Mutating a helical minibinder against the G domain of ObgE

The surface this binder covers spans three neighbouring features of its target: a long stretch of loop with exposed aromatic side chains, a patch of beta strands, and a helix that mixes hydrophobic and basic residues. The target is the OBG-type G domain of the Escherichia coli GTPase ObgE, also called CgtA, and the binder is an 88-residue miniprotein that lays two helices across it. All structures and binding effects here are computed, and none of these binders has been made or assayed.

Target sequence: ADVGMLGMPNAGKSTFIRAVSAAKPKVADYPFTTLVPSLGVVRMDNEKSFVVADIPGLIEGAAEGAGLGIRFLKHLERCRVLLHLIDIDPIDGTDPVENARIIISELEKYSQDLATKPRWLVFNKIDLLDKVEAEEKAKAIAEALGWEDKYYLISAASGLGVKDLCWDVMTFII

Starting binder: SKLSFEELNMLDAQMLEIYEDAKELLDFIMEYMKEHGKTKEMMELQENVMNLLLAIMDILFDKRISYKAVEEKFNELMRFIKRFKELQ

Computed backbone of the complex, before any changes:
């Protein structure tokens, strides 16, 4: 994969891949398919495309299929950049800062190679907030994480900010 | 040698469809073994489907390997599964 996706199960990774990919991943209750990366191909034009992969099992990786998921790791380590999706205001009331820290910690346990890849923060589900509120929450979360680089505000569901993110990704990996 | 945007999209979509079908096949195999026990034949089939999934990832990343070769392998595995179900 050119791009790996990180985030809590409800951060919108599947929605993002479905929004950008040439084909939609199936939405089905298949208990063992969560061990297999979900893939998407994002095509910008005739000459420019990239592969995005949802990195499976970071949070739910303690199950019987843990050894199975490791076999995909070699391919995932070919990623050029990681998109860390953060639900900006989780409906379950959990803290976005703590959620992000959990993902970072689990990534380090999963693969040292992936943990050292360039990582971009992507705040998702901003369509549920007004623009100012989304910007203020994103800034606060970034500050709490000690993040000083650029970050993105998107809605995978509505498409807001997604095209600009994808072009930035394409530019980076060229 | 140059494919149109829409031809490239169609090939990408076809490869992803095979990938998704292979994931579904893997789920069937693992569910079957959970319900009926692990056999050498089903363990080998699981391994073959895993290898197919990994090969599709390689093809998508590399962009050089033929869609047709992957489709032929997937069809071979589906025929094996069908015959296996019939021998139950």
């Amino acid at each position: 994969a050119d791009v790996g996706m990180l985030g809590m199960p409800n951060a919108g990774k599947s929605t993002f891949i479905r929004a950008v990919s040439a084909a939609k991943p199936k939405v089905a209750d298949y208990p063992f398919t969560t061990l297999v990366p979900s893939l998407g191909v994002v095509r910008m034009d005739n000459e420019k495309s990239f592969v995005v992969a949802d990195i499976p099992g970071l949070i739910e990786g303690a199950a019987e299929g843990a050894g199975l998921g490791i076999r995909f790791l070699k391919h995932l380590e070919r990623c050029r950049v990681l998109l860390h999706l953060i639900d900006i205001d989780p409906i379950d009331g959990t803290d976005p800062v703590e959620n992000a820290r959990i993902i970072i910690s689990e990534l380090e346990k999963y693969s040292q190679d992936l943990a050292t890849k360039p990582r971009w923060l992507v705040f998702n589900k901003i369509d549920l907030l007004d623009k100012v509120e989304a910007e203020e929450k994103a800034k606060a979360i970034a500050e709490a994480l000690g993040w000083e680089d650029k970050y993105y505000l998107i809605s995978a569901a509505s498409g807001l900010g997604v095209k600009d993110l994808c072009w930035d990704v394409m530019t980076f990996i060229i | 040698s140059k494919l149109s945007f829409e031809e490239l999209n169609m090939l990408d979509a076809q490869m992803l469809e095979i990938y998704e079908d292979a994931k579904e096949l893997l789920d069937f195999i693992m569910e079957y073994m959970k319900e009926h026990g692990k056999t050498k034949e089903m363990m080998e089939l699981q391994e073959n489907v895993m290898n197919l999934l990994l090969a599709i990832m390689d093809i998508l990343f590399d962009k050089r390997i033929s869609y047709k070769a992957v489709e032929e392998k997937f069809n071979e595995l589906m025929r094996f599964i069908k015959r296996f179900k019939e021998l139950q």

The binder's first helix runs from target R43 past L39 to the loop bearing Y30 and F32. Its second helix faces target L68, R71, F72, H75 and R78. Each candidate mutates the current lead, which at the outset is the starting binder.

The first candidate, L54D, is predicted to be neutral. The leucine lies against target R71, F72 and H75, whereas the aspartate forms a salt bridge with R71 and a hydrogen bond to H75. The polar bonds seem to repay the lost hydrophobic contact and no more, so the current lead stays.

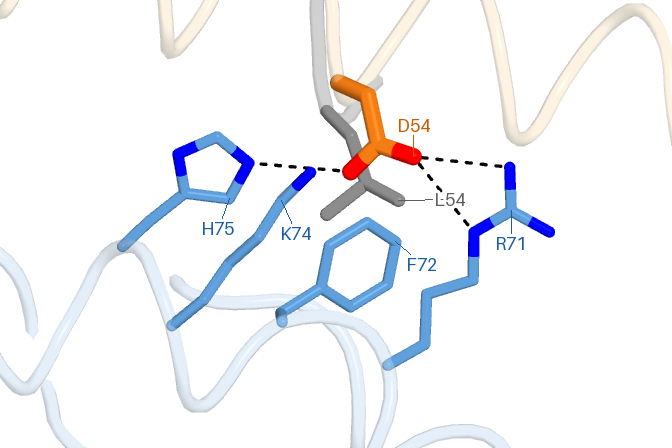
L54D beside target R71, F72, K74 and H75, with the old side chain gray, the new one orange and target residues blue. Each close-up shows one of several predicted models, with close polar atoms joined by dashes; a bond that most other predictions lack is treated as absent in the text.

With D12Q/M30I/M50F/M57Y, computed binding goes down. Binder Q12 has a hydrogen bond to target R43 in place of a salt bridge, and binder I30 leaves target F32 and only grazes L68. Binder F50 keeps the same partners, while Y57 reaches further, to target A1 and L76. The losses may outweigh the additions, but no single mutation can be blamed.

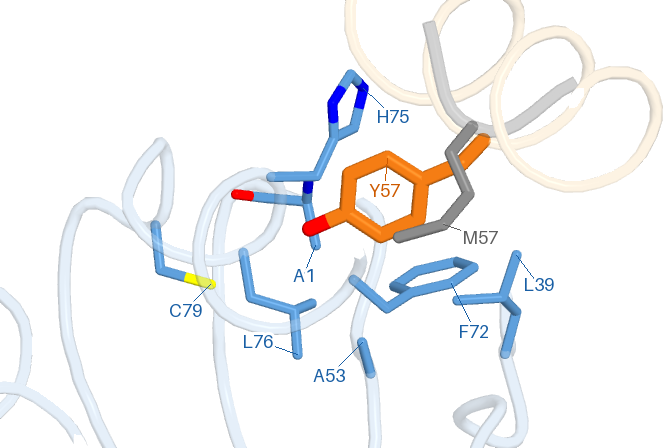
M57Y among target A1, L39, F72, H75 and L76.

M57I alone is probably inferior by the score and is set aside. Isoleucine still meets target F72 and H75 but loses L39, which suggests that the longer, unbranched methionine fits this site better.

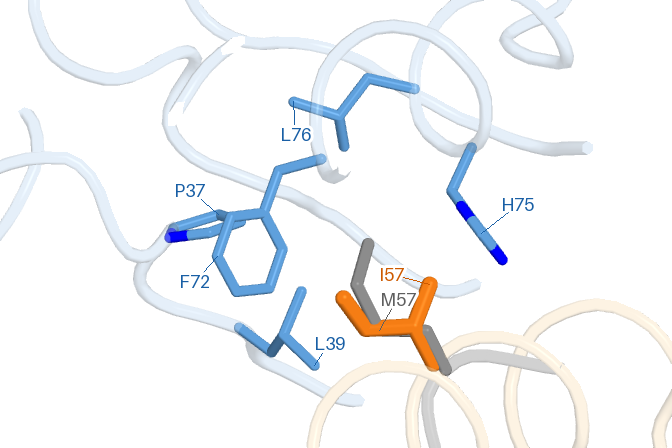
M57I with target L39, F72 and H75.

E31K ranks slightly better and becomes the current lead. Both side chains rest on target F32. Nearby, binder K23 gains contact with target Y30, while binder E24 loses its hydrogen bond to that tyrosine. A positive charge may suit the aromatic neighbour better than a negative one, though the contacts do not clearly explain the gain.

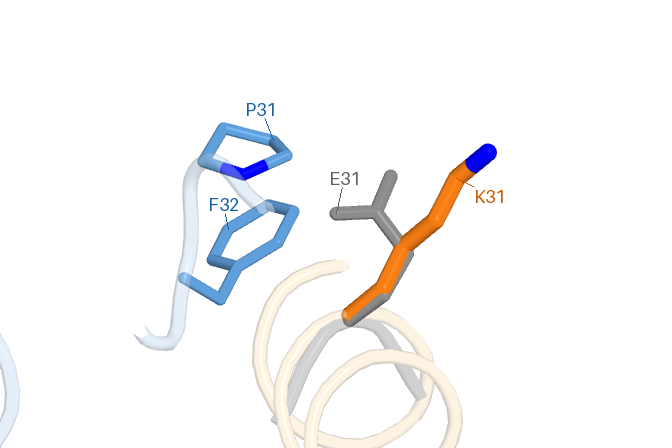
E31K next to target P31 and F32.

F61E leaves computed binding about level and is not adopted. The phenylalanine touches target A1, V51, H75 and R78. Glutamate keeps those neighbours, making hydrogen bonds to H75 and the A1 backbone and a salt bridge with R78. Meanwhile binder D21 and E24 lose their salt bridges with target K26, which may offset the new bonds.

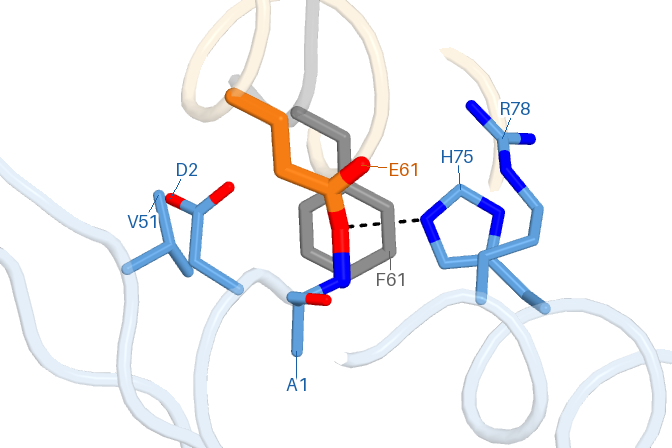
F61E with target A1, V51, H75 and R78.

D27N ranks about the same, leaving the current lead in place. Like the aspartate, the asparagine lies against target Y30 and F32 and hydrogen-bonds to the F32 backbone. The negative charge therefore appears dispensable here.

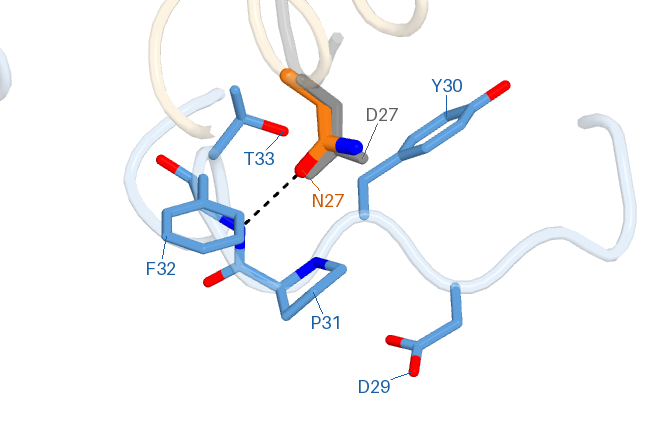
D27N beside the target loop from D29 to T33.

The candidate A13Q/K34H/A55S/F61E is more likely to bind, by the model, and all four mutations pass into the current lead. Binder Q13 touches target A22 as well as A23, binder H34 takes over the lysine's contact with target F32, and binder position 55 has no stable contact before or after. Binder E61 again hydrogen-bonds to target H75 and the A1 backbone. Since F61E alone is predicted to be neutral, the gain presumably needs one of the other mutations or the combination.

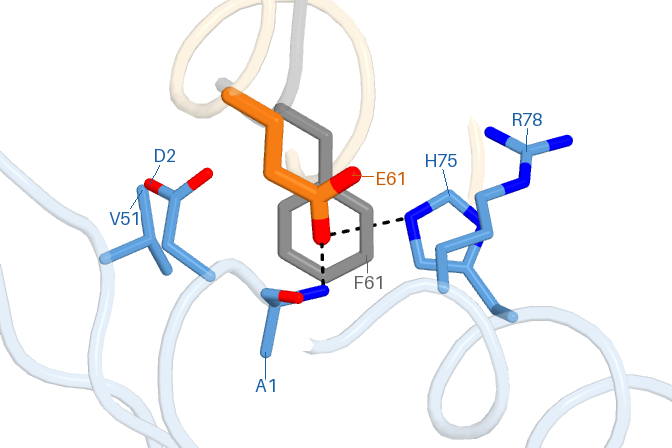
F61E among target A1, D2, V51, H75 and R78.

Y19T/D27N/Q46M/E61F is predicted to be deleterious. Binder Y19 hydrogen-bonds to the backbone of target P37 and leans on L39, while the short threonine loses that bond and hardly reaches L39. Binder F61 gives up the glutamate's hydrogen bonds, N27 loses contact with target T33, and binder position 46 stays marginal. Given the neutral single mutations at 27 and 61, losing the tyrosine is a plausible cause, though not an isolated one.

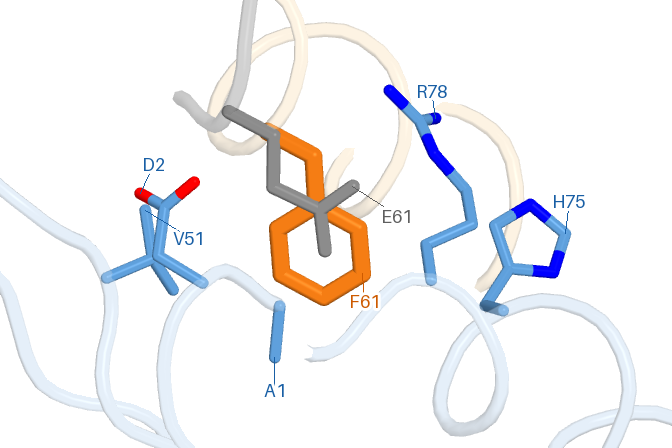
E61F with target A1, V51, H75 and R78.

Q13A/Y19H/N48Q/L54S ranks far worse. Binder H19 keeps contact with target L39 but lacks the bond to the P37 backbone. Binder S54 touches target H75 instead of R71 and F72. Binder A13 keeps the glutamine's partners, and position 48 stays off the interface. Weakening both helices at once may account for the size of the drop.

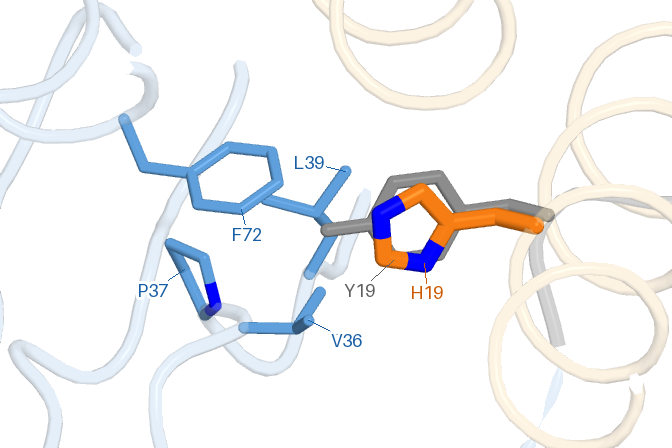
Y19H near target V36, P37, L39 and F72.

K2H/Q13L/M50L/L54T is inferior by the score. Binder position 2 loses a marginal contact and L13 loses target A23, although binder L50 and T54 keep their old partners and add target R71 and H75 respectively. Binder E61 also parts from target H75. These mixed changes point to no single cause.

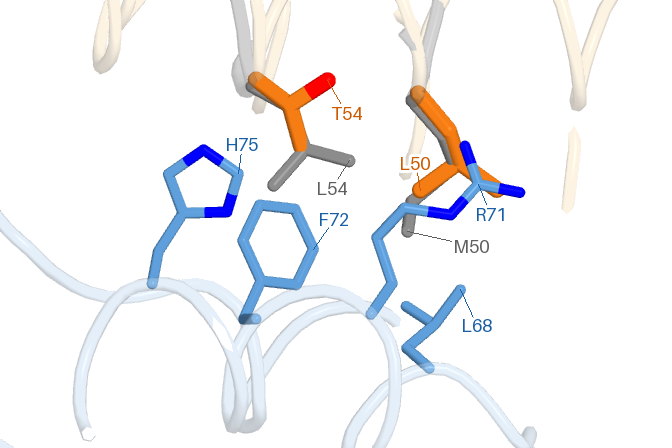
M50L and L54T against target L68, R71, F72 and H75.

Computed binding goes down with Y19M/H34F/E61V. Binder M19 still touches target L39, and binder F34 still meets target F32. However, methionine does not replace the tyrosine's bond to target P37, and valine loses the glutamate's bonds to target A1 and H75. Hydrophobic contact alone seems not to compensate in this combination.

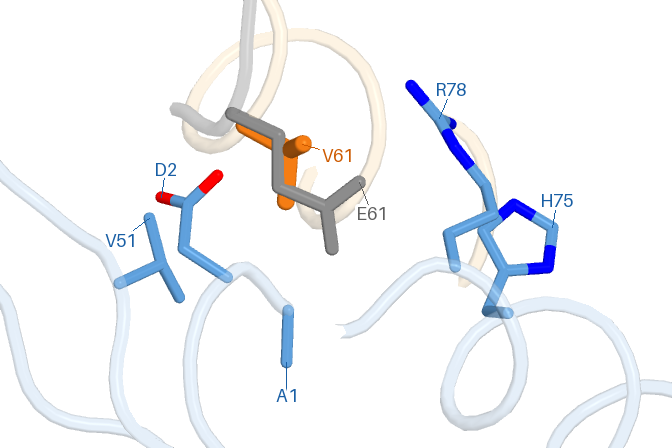
E61V with target A1, V51, H75 and R78.

D27N/F28K/L54D is slightly superior by the score and becomes the current lead. Binder N27 loses target T33 but keeps Y30 and F32, including the backbone bond. Binder D54 trades the leucine's contacts with target R71 and F72 for a salt bridge to K74 and a hydrogen bond to H75. Binder position 28 has no lasting target contact in either form. D27N and L54D each rank level on earlier leads, so the gain could come from F28K, the combination or the changed background.

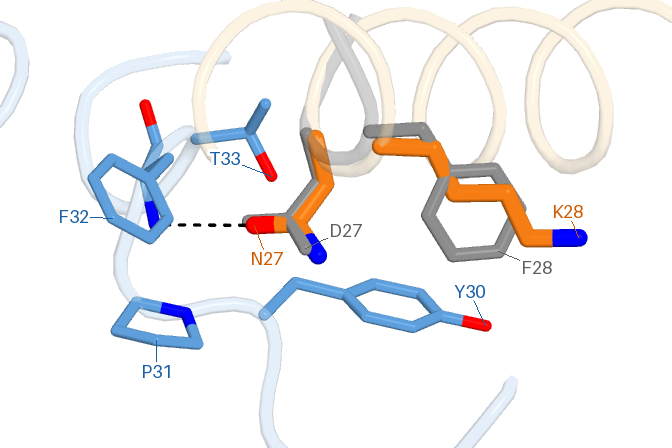
D27N and F28K beside target Y30, P31, F32 and T33.

For E20Y the predicted effect is neutral, and the glutamate stays. It touches only target P25, while the tyrosine adds contact with target A23 and K24 and hydrogen bonds to the A23 and L39 backbones. Binder D21 and E24 lose their salt bridges to target K26, however, so a local gain may be paid for next door.

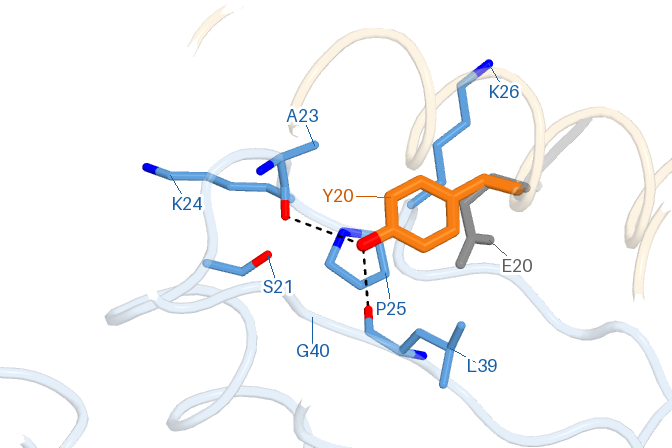
E20Y among target A23, K24, P25, K26 and L39.

By the model, K23H/M50K/M57S/I65Y is far less likely to bind. Binder S57 loses target F72, and binder K50 loses target L68 while placing a positive charge by R71. Binder H23 adds a hydrogen bond to target T34, and binder Y65 stays peripheral. Stripping hydrophobic contact from the target helix is the likeliest explanation.

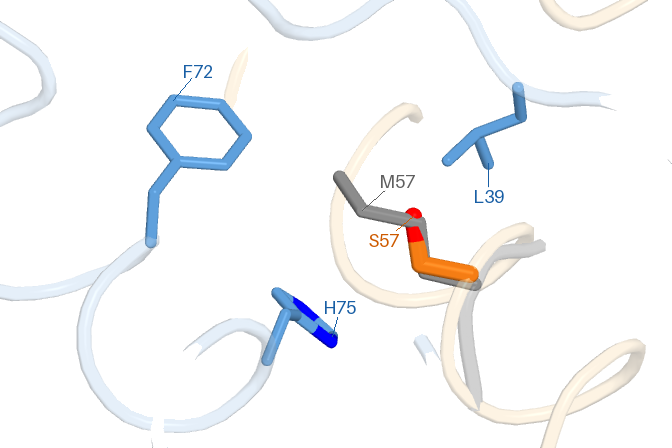
M57S with target L39, F72 and H75.

Q13A/D54E/E61F/K63R ranks worse. Binder A13 loses target A23, and the acid at binder position 54 moves its salt bridge from target K74 to R71. Binder F61 gains nonpolar contact but forfeits the polar bonds to target A1, H75 and R78. A new hydrogen bond from binder R63 to the backbone of target S49 apparently does not make up the difference.

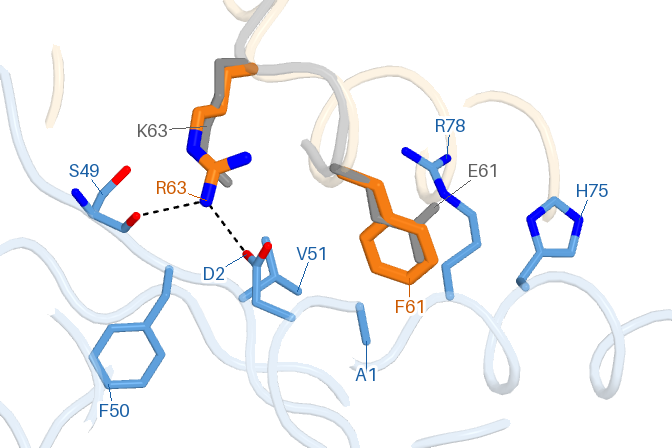
E61F and K63R near target A1, D2, S49, V51, H75 and R78.

The prediction for Q13A/N27D/H34F/E61F is deleterious. Binder positions 13, 27 and 34 keep their partners, with D27 adding target T33. The clearest changes are the loss of binder E61's polar bonds and of the salt bridge from binder E24 to target K26. This suggests that glutamate at 61 matters in this background, although the candidate does not isolate it.

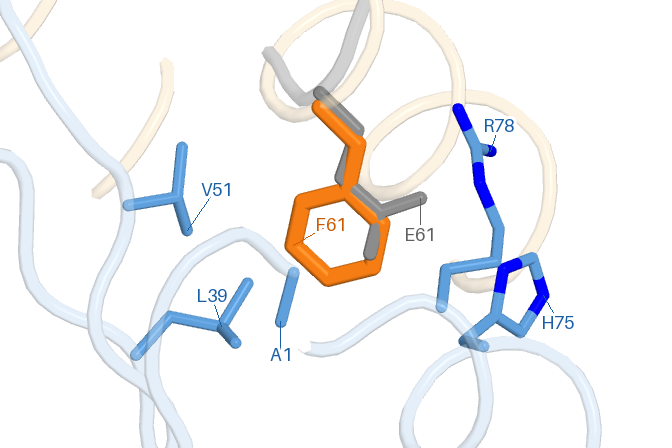
E61F with target A1, L39, V51, H75 and R78.

With N27S/H34K/N51D/D62N, computed binding goes down slightly. Binder S27 bonds to the backbone of target P31 but no longer lies against Y30 and F32, while binder K34 stays on target F32. Binder D51 turns a hydrogen bond with target R71 into a salt bridge, and binder N62 loses the salt bridge to target R78. Gains and losses may nearly cancel.

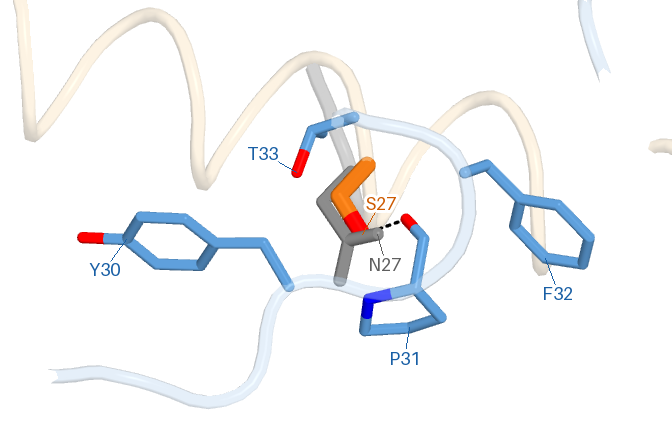
N27S beside target Y30, P31, F32 and T33.

E24I/E47F/D62Y is about equal by the score and is not kept. Each mutation removes a salt bridge. Binder I24 instead rests against target K26 and Y30, binder F47 only brushes target R71, and binder Y62 touches and hydrogen-bonds to target R78. These ion pairs seem replaceable, at least when other contacts form.

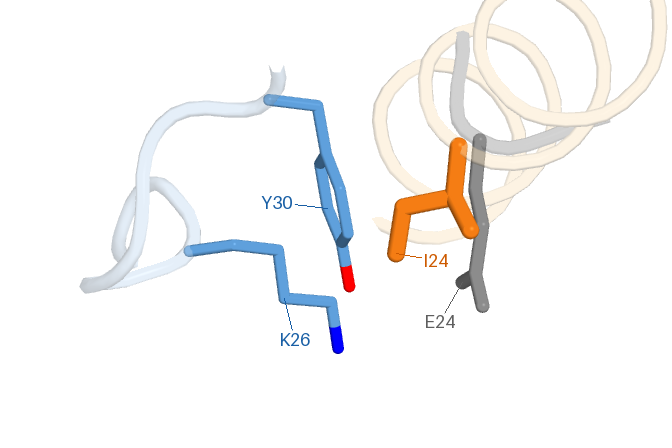
E24I with target K26 and Y30.

The best design overall carries A13Q/D27N/F28K/E31K/K34H/L54D/A55S/F61E, and its predicted binding ranks far better than that of the starting binder, with a confidently modelled interface.

Final binder: SKLSFEELNMLDQQMLEIYEDAKELLNKIMKYMHEHGKTKEMMELQENVMNLLDSIMDILEDKRISYKAVEEKFNELMRFIKRFKELQ

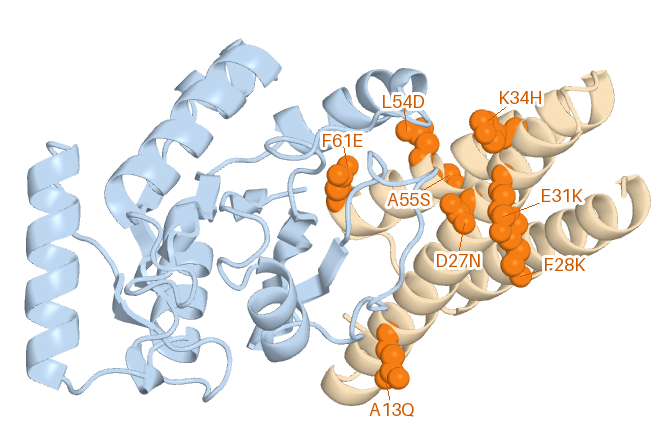
The whole final complex, with the target pale blue, the binder pale orange and the side chains that differ from the start as orange spheres.

Against this target, the predictions favor a hydrophobic centre with polar bonds around it. On the first helix, binder L16 covers the target strand from L39 to V41, and binder position 19 appears to want tyrosine, which can both touch target L39 and bond to the P37 backbone. Every candidate replacing it ranks worse, always alongside other mutations. Around target F32, the favored binder residues are asparagine or aspartate at 27, methionine at 30 and, slightly, lysine over glutamate at 31. Binder Q13 and H34 are supported only as part of a group.

On the second helix, the predictions favor keeping the flexible, hydrophobic methionines at binder positions 50 and 57, against target L68 and F72. Binder position 54 takes either leucine or aspartate, and acids at 54 and 61 complement target K74, H75 and R78, though neither improves computed binding alone. The changes to avoid are a branched or small polar residue at 57, lysine at 50, serine or threonine at 54, and removal of Y19 or E61 from the best design. Most of these cautions rest on combined mutations, and only the probable cost of isoleucine at 57 is seen in isolation.